Mutating a nanobody against a bacterial pathogenicity locus protein

The starting design is a 126-residue nanobody that sits across the helices and loops of a bacterial protein annotated as Pathogenicity locus, possibly just one domain of it. Nothing here was measured: every structure and outcome is a computer prediction.

Target sequence: MKTNYSKPQVIKNLKVIPGVGDKTAGDLWTLGIRQVSDLQGKDPELLYHRLCHEAGYQIDRCMLYVLRCAVYYASNPVHDPNLLKWWNWKDHSDQAKPK

Starting nanobody: EVQLVESGGGLVQPGGSLRLSCAASGRTSSINIMAWFRQAPGQEREFVAGISWSDGSTLYADSVRGRFTNSRDNSKNTLYLQMNSLRAEDTAVYYCAAGYGSSLKLAGLIGAYSYWGQGTLVTVSS

The two are predicted to dock like this:
Amino acid sequence: MKTNYSKPQVIKNLKVIPGVGDKTAGDLWTLGIRQVSDLQGKDPELLYHRLCHEAGYQIDRCMLYVLRCAVYYASNPVHDPNLLKWWNWKDHSDQAKPK
Amino acid sequence: EVQLVESGGGLVQPGGSLRLSCAASGRTSSINIMAWFRQAPGQEREFVAGISWSDGSTLYADSVRGRFTNSRDNSKNTLYLQMNSLRAEDTAVYYCAAGYGSSLKLAGLIGAYSYWGQGTLVTVSS
Repeated sequence: MKTNYSKPQVIKNLKVIPGVGDKTAGDLWTLGIRQVSDLQGKDPELLYHRLCHEAGYQIDRCMLYVLRCAVYYASNPVHDPNLLKWWNWKDHSDQAKPK
Repeated sequence: EVQLVESGGGLVQPGGSLRLSCAASGRTSSINIMAWFRQAPGQEREFVAGISWSDGSTLYADSVRGRFTNSRDNSKNTLYLQMNSLRAEDTAVYYCAAGYGSSLKLAGLIGAYSYWGQGTLVTVSS
């Protein structure tokens, strides 16, 4: 039995995810995410590119790192504390890309 | 989605060598790290070797350092594990894994990997 929560309630519920505040939860709402389990198995890079498309500009890449962490959070019932730190999900190559 | 297919497992004598392959297909442009894990009967899945897909940096478990070599072929999206000087304790099912993040210091964490192969059996026995 699935209830349709209001946007404020969805935002509150999504904020249990590490690194997800009001702004990021609003972005997840824009993507059609209504509960944490909706993130299970999603591709974080696809979600990030869809957000950028909807916004009409490129959102800071830290959003992608938060999304990687969020998909991990939603996809696993038990969590390693190091994988709940969204900054640990940054690209290895982000610092090494040539000009 | 990303699909991982391992091959190259088999029966080998102690001191012998095997080369495992993991072919990655599908939406691989988002993959930043790949790794090999192994699982012996009655044991938890353990990290063997990881590689950063962006710059080729590698990390090895202490138990295999100097005997196993991780490498990749970017043109075929294929990860290799060259296993030399094999020992009875290397007997396990070997799994290829792929993930979206990033740091090799976390490469040993199973949760960092979103995609897994079905495994290939390596048996080291006299």

Residues are numbered sequentially along each chain, without antibody-specific numbering. In the nanobody's first binding loop, CDR1, Arg27 forms a salt bridge with target Asp43, and Ser30 rests against Glu45. In CDR2, Ser52 meets target His92 and Ser54 hydrogen-bonds to the Ser93 backbone. CDR3 covers the most ground: Tyr100 lies against target Asp43, Pro44 and Arg68, Ser102 against Lys90 and Asp91, Leu106 against Asn82 and Asn88, and Leu109 against Asp80 and Leu83.

Each round mutates the best design so far, called the incumbent, and is judged against it. Mutations always belong to the nanobody.

Round 1. Problem: Ser30 touches target Glu45, while Ser102 hydrogen-bonds to the backbone of target Asn88 and Lys90. What do S30N and S102L do together?

Solution: The variant ranks far lower, and no reliable binding arrangement emerges. Leucine lacks serine's hydroxyl and asparagine needs more room, but either mutation could be responsible.

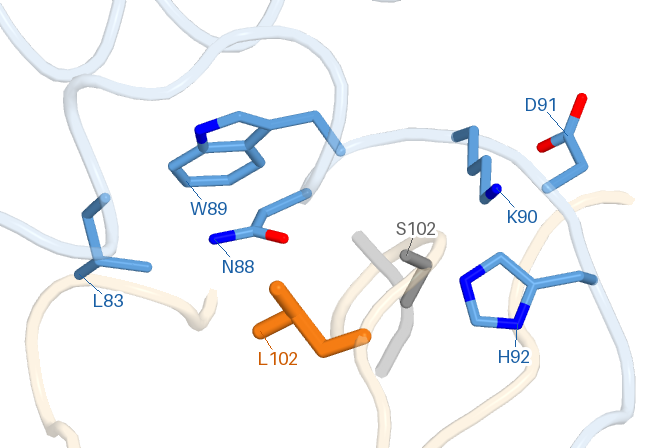
S102L beside target Asn88, Lys90 and Asp91, with the old side chain gray, the new one orange and target residues blue. Each close-up shows one of several predicted models, with close polar atoms joined by dashes; some don't hold up in repeat predictions, and the text doesn't count them.

Round 2. Problem: S102Y replaces the same backbone-bonding serine, and A112D changes a CDR3 alanine that grazes target Leu83 and Trp89. How does the pair fare?

Solution: It scores far below the incumbent, with its placement uncertain. Putting a charge beside hydrophobic side chains may be costly, though the rigid tyrosine ring could also be at fault.

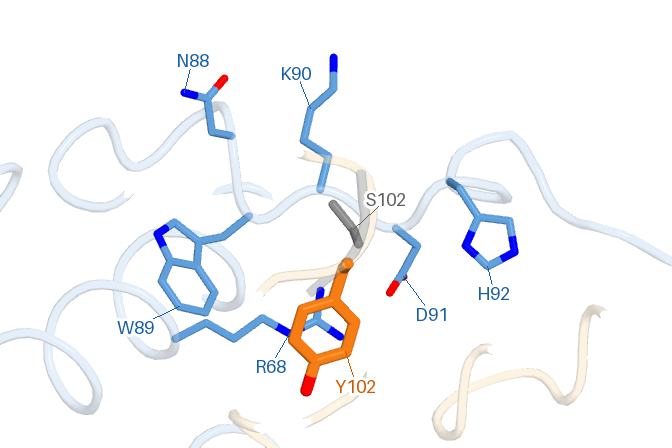
S102Y among target Arg68, Asn88, Lys90 and Asp91.

Round 3. Problem: Leu109 leans on target Asp80 and Leu83. What follows from L109T?

Solution: The variant is predicted to bind worse and cannot be placed with confidence. Threonine is shorter and more polar, so it probably offers Leu83 too little hydrophobic surface.

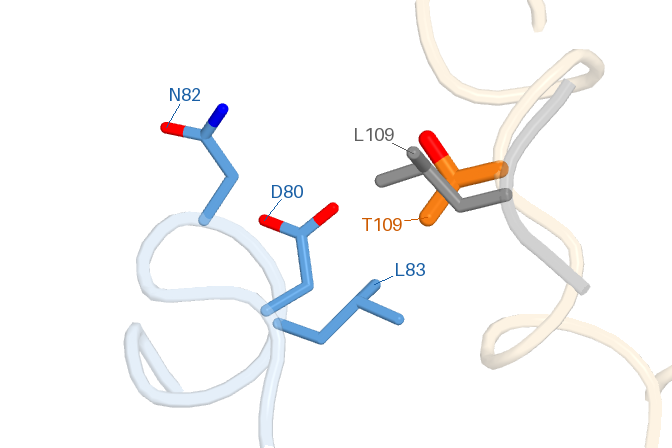
L109T near target Asp80, Asn82 and Leu83.

Round 4. Problem: S30D puts an acid at the contact with target Glu45, and L109H puts an imidazole ring at the contact with Asp80 and Leu83. What is the result?

Solution: The modelled interface deteriorates sharply, leaving no dependable pose. Charge repulsion at 30 and added polarity at 109 are both plausible causes.

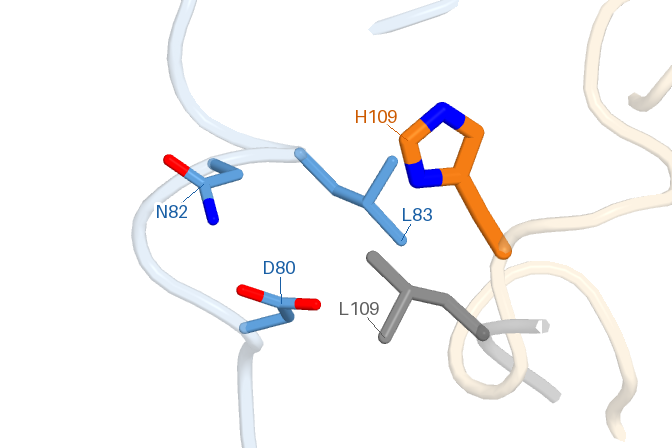
L109H with target Asp80, Asn82 and Leu83.

Round 5. Problem: Leu106 lies against target Asn82 and Asn88, and Ala112 just reaches Leu83 and Trp89. How does L106F with A112P compare?

Solution: It ranks far lower, and the binding position is unresolved. Phenylalanine adds bulk, while proline restricts the backbone and removes its amide hydrogen; either might distort CDR3.

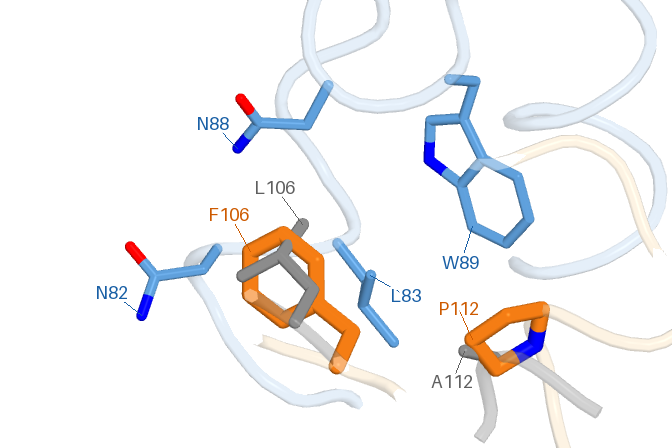
L106F and A112P beside target Asn82, Leu83, Asn88 and Trp89.

Round 6. Problem: Leu109 and Ala112 both border target Leu83, with Asp80 and Trp89 as their respective other neighbors. What happens with L109W and A112S?

Solution: The pair scores far below the incumbent and yields no trustworthy complex. Tryptophan may be oversized, or serine's hydroxyl may suit the nonpolar surroundings poorly.

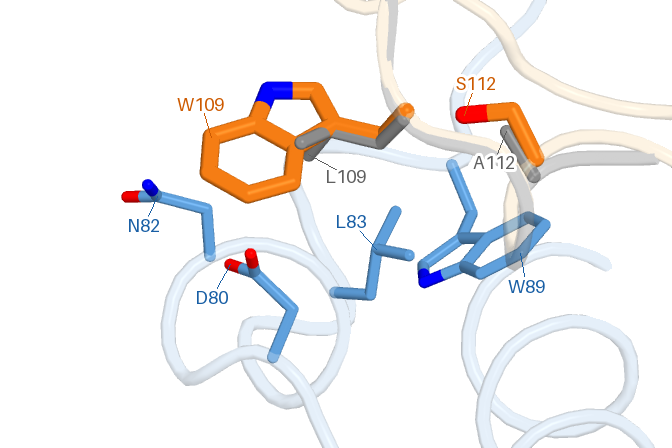
L109W and A112S, overlaid on the earlier design's pose, with target Asp80, Leu83 and Trp89.

Round 7. Problem: Leu106 touches the polar target residues Asn82 and Asn88. Where does L106H rank?

Solution: Far lower, with no settled pose. This lone mutation suggests that a flat, polar ring is a poor substitute for aliphatic packing here, despite the polar neighbors.

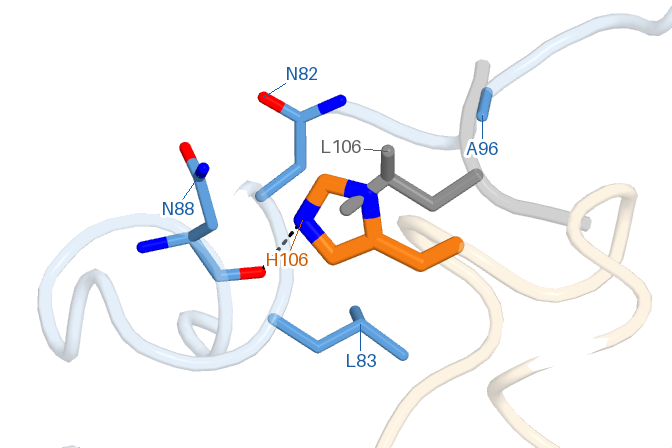
L106H near target Asn82, Leu83 and Asn88.

Round 8. Problem: L109I swaps the leucine against target Asp80 and Leu83 for its isomer. What is the effect?

Solution: The variant is predicted to bind better and becomes the incumbent. Ile109 keeps the same partners, while Leu106 gains contact with target Leu83 and Ser30 gains a hydrogen bond to Asp43. Threonine also branches next to the backbone yet ranked lower, so the benefit probably needs isoleucine's shape and hydrophobic bulk together.

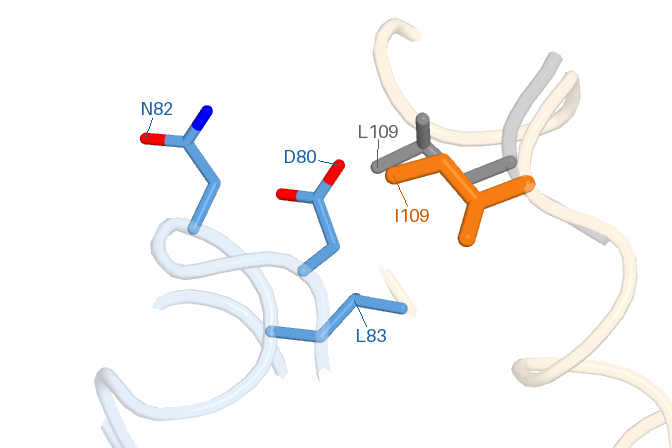
L109I against target Asp80, Asn82 and Leu83.

Round 9. Problem: Ser30 now hydrogen-bonds to target Asp43 and touches Glu45. What does S30D do alone?

Solution: The modelled interface deteriorates severely, and the pose becomes unreliable. Aspartate probably fails because it replaces a hydrogen-bond donor with a negative charge beside the target's acids.

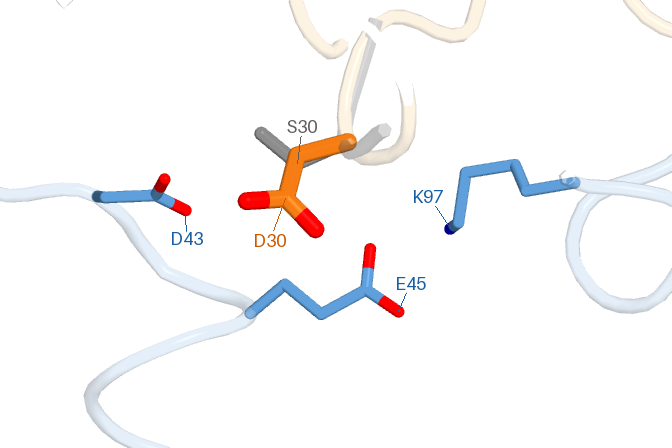
S30D, overlaid on the earlier design's pose, with target Asp43, Glu45 and Lys97.

Round 10. Problem: In the incumbent, Ser102 rests on target Trp89, and Leu106 on Asn82, Leu83 and Asn88. How do S102M and L106V perform?

Solution: They score above the incumbent, and both are carried forward. Met102 only brushes the target from Asn88 to His92, while Val106 keeps Leu83 and Asn88. Ser103 gains a backbone-to-backbone hydrogen bond with target Lys90, and Ser52 loses contact with His92. A flexible methionine and a compact valine may let CDR3 settle against the target loop, but their contributions cannot be separated.

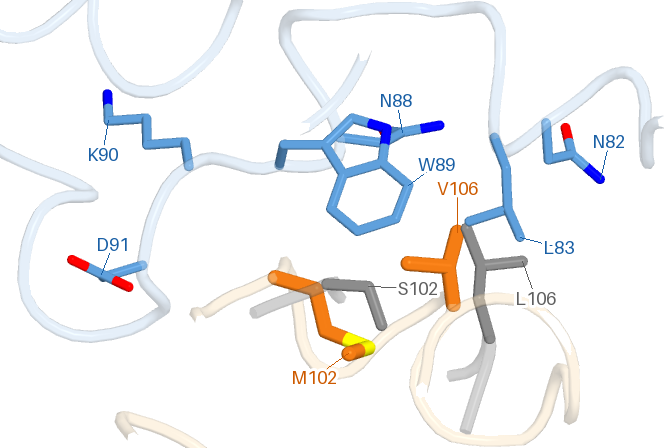
S102M and L106V with target Leu83, Asn88, Trp89 and Lys90.

Round 11. Problem: Asp55 in CDR2 touches target Ser93, and Ala112 now sits against Leu83 and Trp89. What comes of D55N with A112L?

Solution: The variant ranks far lower and has no convincing placement. Leucine may crowd a spot that suits alanine, although removing the charge at 55 could matter too.

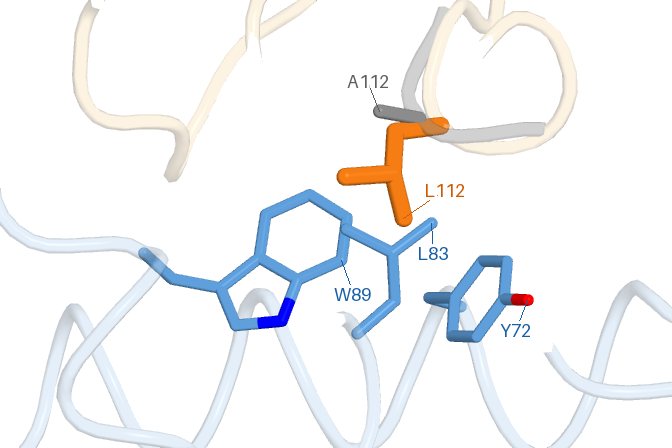
A112L, overlaid on the earlier design's pose, with target Tyr72, Leu83 and Trp89.

Round 12. Problem: Ser29 in CDR1 has no lasting contact with the target, while Leu104 in CDR3 lies against target His92. What do S29R and L104F bring?

Solution: The pair is predicted to bind far better and forms the new incumbent. Phe104 stays against His92, Arg29 finds no stable partner, and nanobody Ser57 loses its hydrogen bond and packing with His92. The contacts alone do not explain so large a gain. An aromatic ring may fit histidine better, or arginine may feel the acidic Asp43 and Glu45 from a distance.

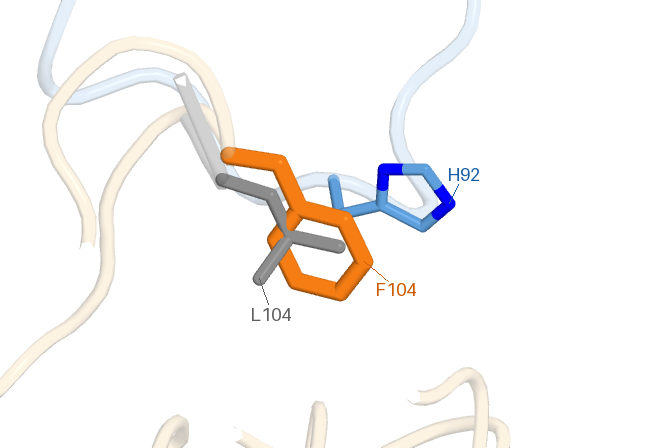
L104F beside target His92.

Round 13. Problem: Met102 skims target Arg68 and the Asn88 to His92 stretch, and Phe104 contacts His92. What if M102S and F104L restore the starting residues?

Solution: The variant scores far below the incumbent, and the nanobody shifts. Ser102 hydrogen-bonds to target Asn88 and Gln95, but Leu104 has no persistent contact. Ser30 lets go of Asp43 and Glu45, and Ser54 loses its bond to Ser93. New contacts, including one from Asn32 to the Lys90 backbone, apparently do not compensate. Since Arg29 remains, Met102, Phe104 or both seem to help hold the pose.

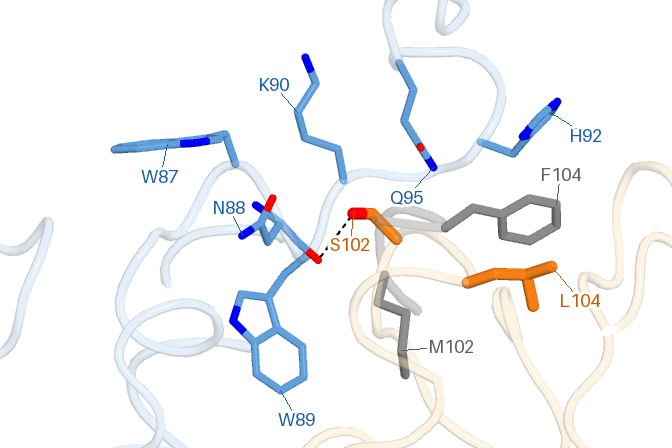
M102S and F104L with target Asn88, Lys90, His92 and Gln95.

Round 14. Problem: Tyr100 lies against target Asp43, Pro44 and Arg68, and its backbone hydrogen-bonds to Arg68. Val106 touches Asn82, Leu83 and Asn88. How do Y100F and V106F fare?

Solution: The modelled interface deteriorates greatly. Both phenylalanines keep their packing partners, but the bond to Arg68 disappears, as do the Ser103 bond to target Lys90 and the Ala112 contact with Leu83. Gains elsewhere include a Gly111 backbone bond to target Asn76. Bulk at 106 may displace CDR3, consistent with the earlier rings there, but the missing tyrosine hydroxyl could also count.

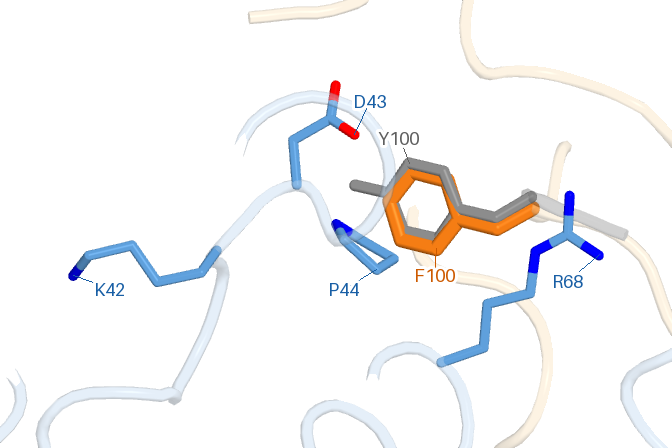
Y100F with target Asp43, Pro44 and Arg68.

Round 15. Problem: Ser30 bonds to target Asp43 and touches Glu45, while Ser52 makes only glancing contact with His92. What is expected from S30W and S52P?

Solution: The variant ranks far lower. Trp30 reaches target Glu45 and His49 but lacks the Asp43 bond, and Pro52 holds no contact. Ser54 and Asp55 lose their links to target Ser93, and the backbone bond with Lys90 passes from Ser103 to Met102. Proline may reshape CDR2, or tryptophan may tilt the nanobody.

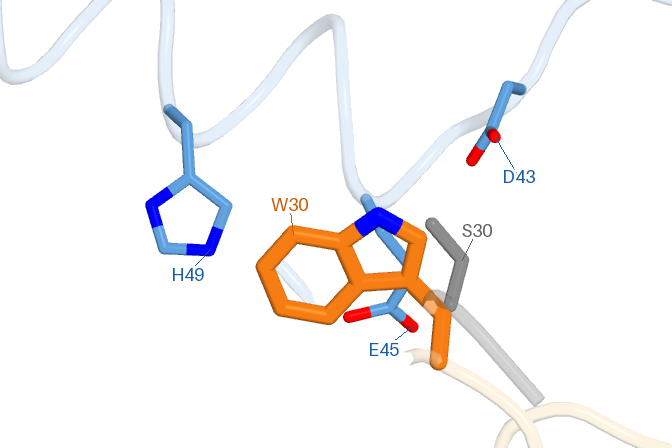
S30W near target Asp43, Glu45 and His49.

Round 16. Problem: Phe104 rests on target His92, and Lys105 grazes Asn88. How does F104N with K105G score?

Solution: Far below the incumbent. Asn104 hydrogen-bonds to His92, but Gly105 makes no consistent contact, CDR2 loses its links to target Ser93, and Tyr100 leaves Asp43. A hydrogen bond may be a poor trade for ring packing, and glycine may loosen the loop.

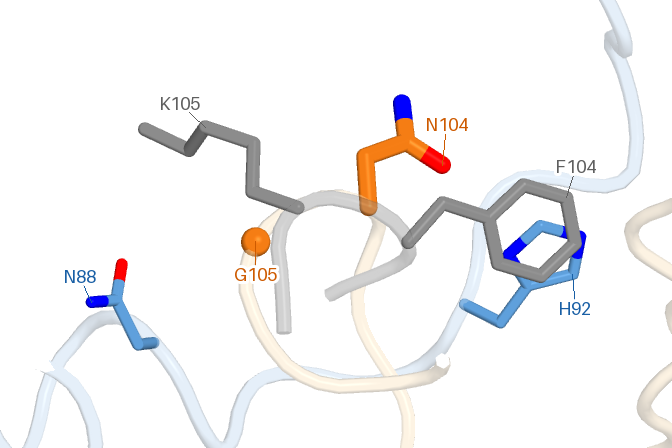
F104N and K105G beside target Asn88 and His92.

Round 17. Problem: Asn32 in CDR1 lightly touches target Glu45, Arg68 and Asp91, and Ala112 abuts Leu83 and Trp89. What do N32E and A112L do?

Solution: The pair is predicted to bind far worse. Glu32 forms a salt bridge with Arg68 but also approaches the negative Asp91, which may cancel the benefit. Leu112 keeps alanine's partners, though it may push on them. Despite gains such as an Arg27 salt bridge to target Asp43, the bonds from Ser54 to Ser93 and from Ser103 to Lys90 are lost.

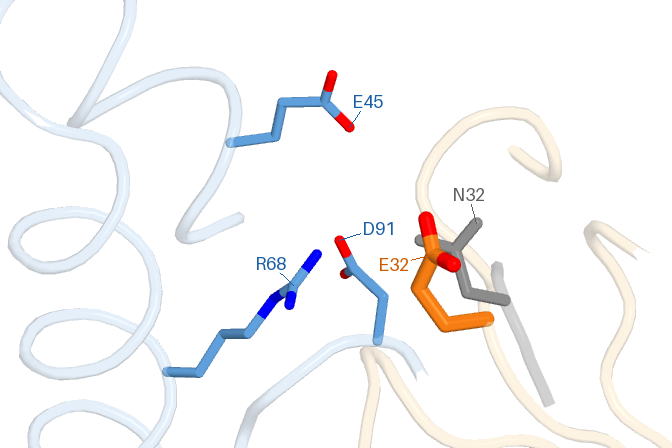
N32E among target Glu45, Arg68 and Asp91.

Round 18. Problem: Tyr100 spans target Asp43, Pro44 and Arg68, and Gly101 just brushes Arg68, Trp89 and Asp91. What is the outcome of Y100S with G101K?

Solution: The variant ranks far lower, and its position on the target is uncertain. Serine gives up the ring's broad surface, while lysine adds bulk and positive charge near Arg68; either could unseat CDR3.

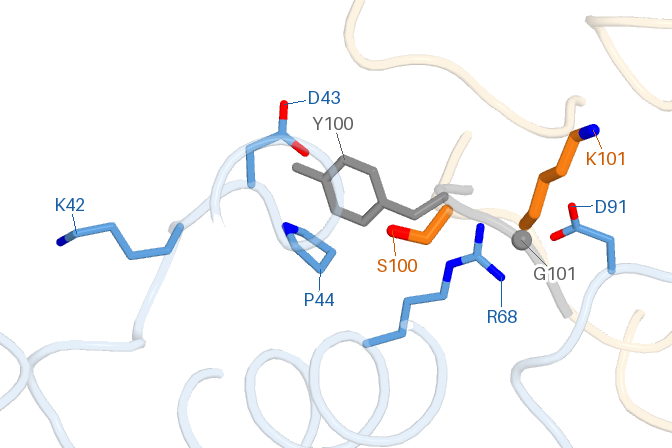
Y100S and G101K with target Asp43, Pro44, Arg68 and Asp91.

The best design overall comes from round 12 and carries S29R, S102M, L104F, L106V and L109I. It ranks far higher than the start, and its interface is predicted with confidence.

Final nanobody: EVQLVESGGGLVQPGGSLRLSCAASGRTRSINIMAWFRQAPGQEREFVAGISWSDGSTLYADSVRGRFTNSRDNSKNTLYLQMNSLRAEDTAVYYCAAGYGMSFKVAGIIGAYSYWGQGTLVTVSS

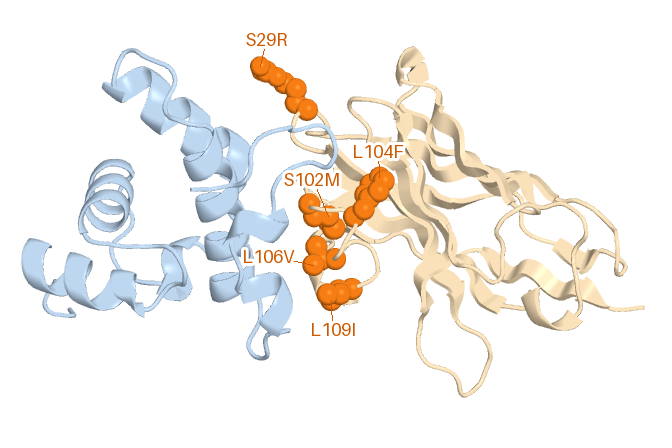
The final complex, with the target pale blue, the nanobody pale orange and side chains that differ from the start as orange spheres.

The predictions favor a CDR3 that covers the patch around target Leu83 with modest hydrophobic side chains: isoleucine at 109, valine at 106 and alanine at 112, which also meets Trp89. They favor phenylalanine at 104 against target His92, and Tyr100 across Asp43, Pro44 and Arg68. Polar support comes from Ser30 bonding to target Asp43, Ser54 and Asp55 meeting Ser93, and the Ser103 backbone pairing with Asn88 and Lys90. Met102 and Arg29 belong to the favored combination, although neither makes firm contact.

The clearest things to avoid, each tested alone, are aspartate at 30, histidine at 106 and threonine at 109. Paired mutations also argue, less directly, against rings at 106 or 109 and against replacing Ala112, Tyr100 or Phe104. In these predictions, an added hydrogen bond or salt bridge does not pay when the existing contacts with the target's Asn88 to Ser93 stretch are disturbed.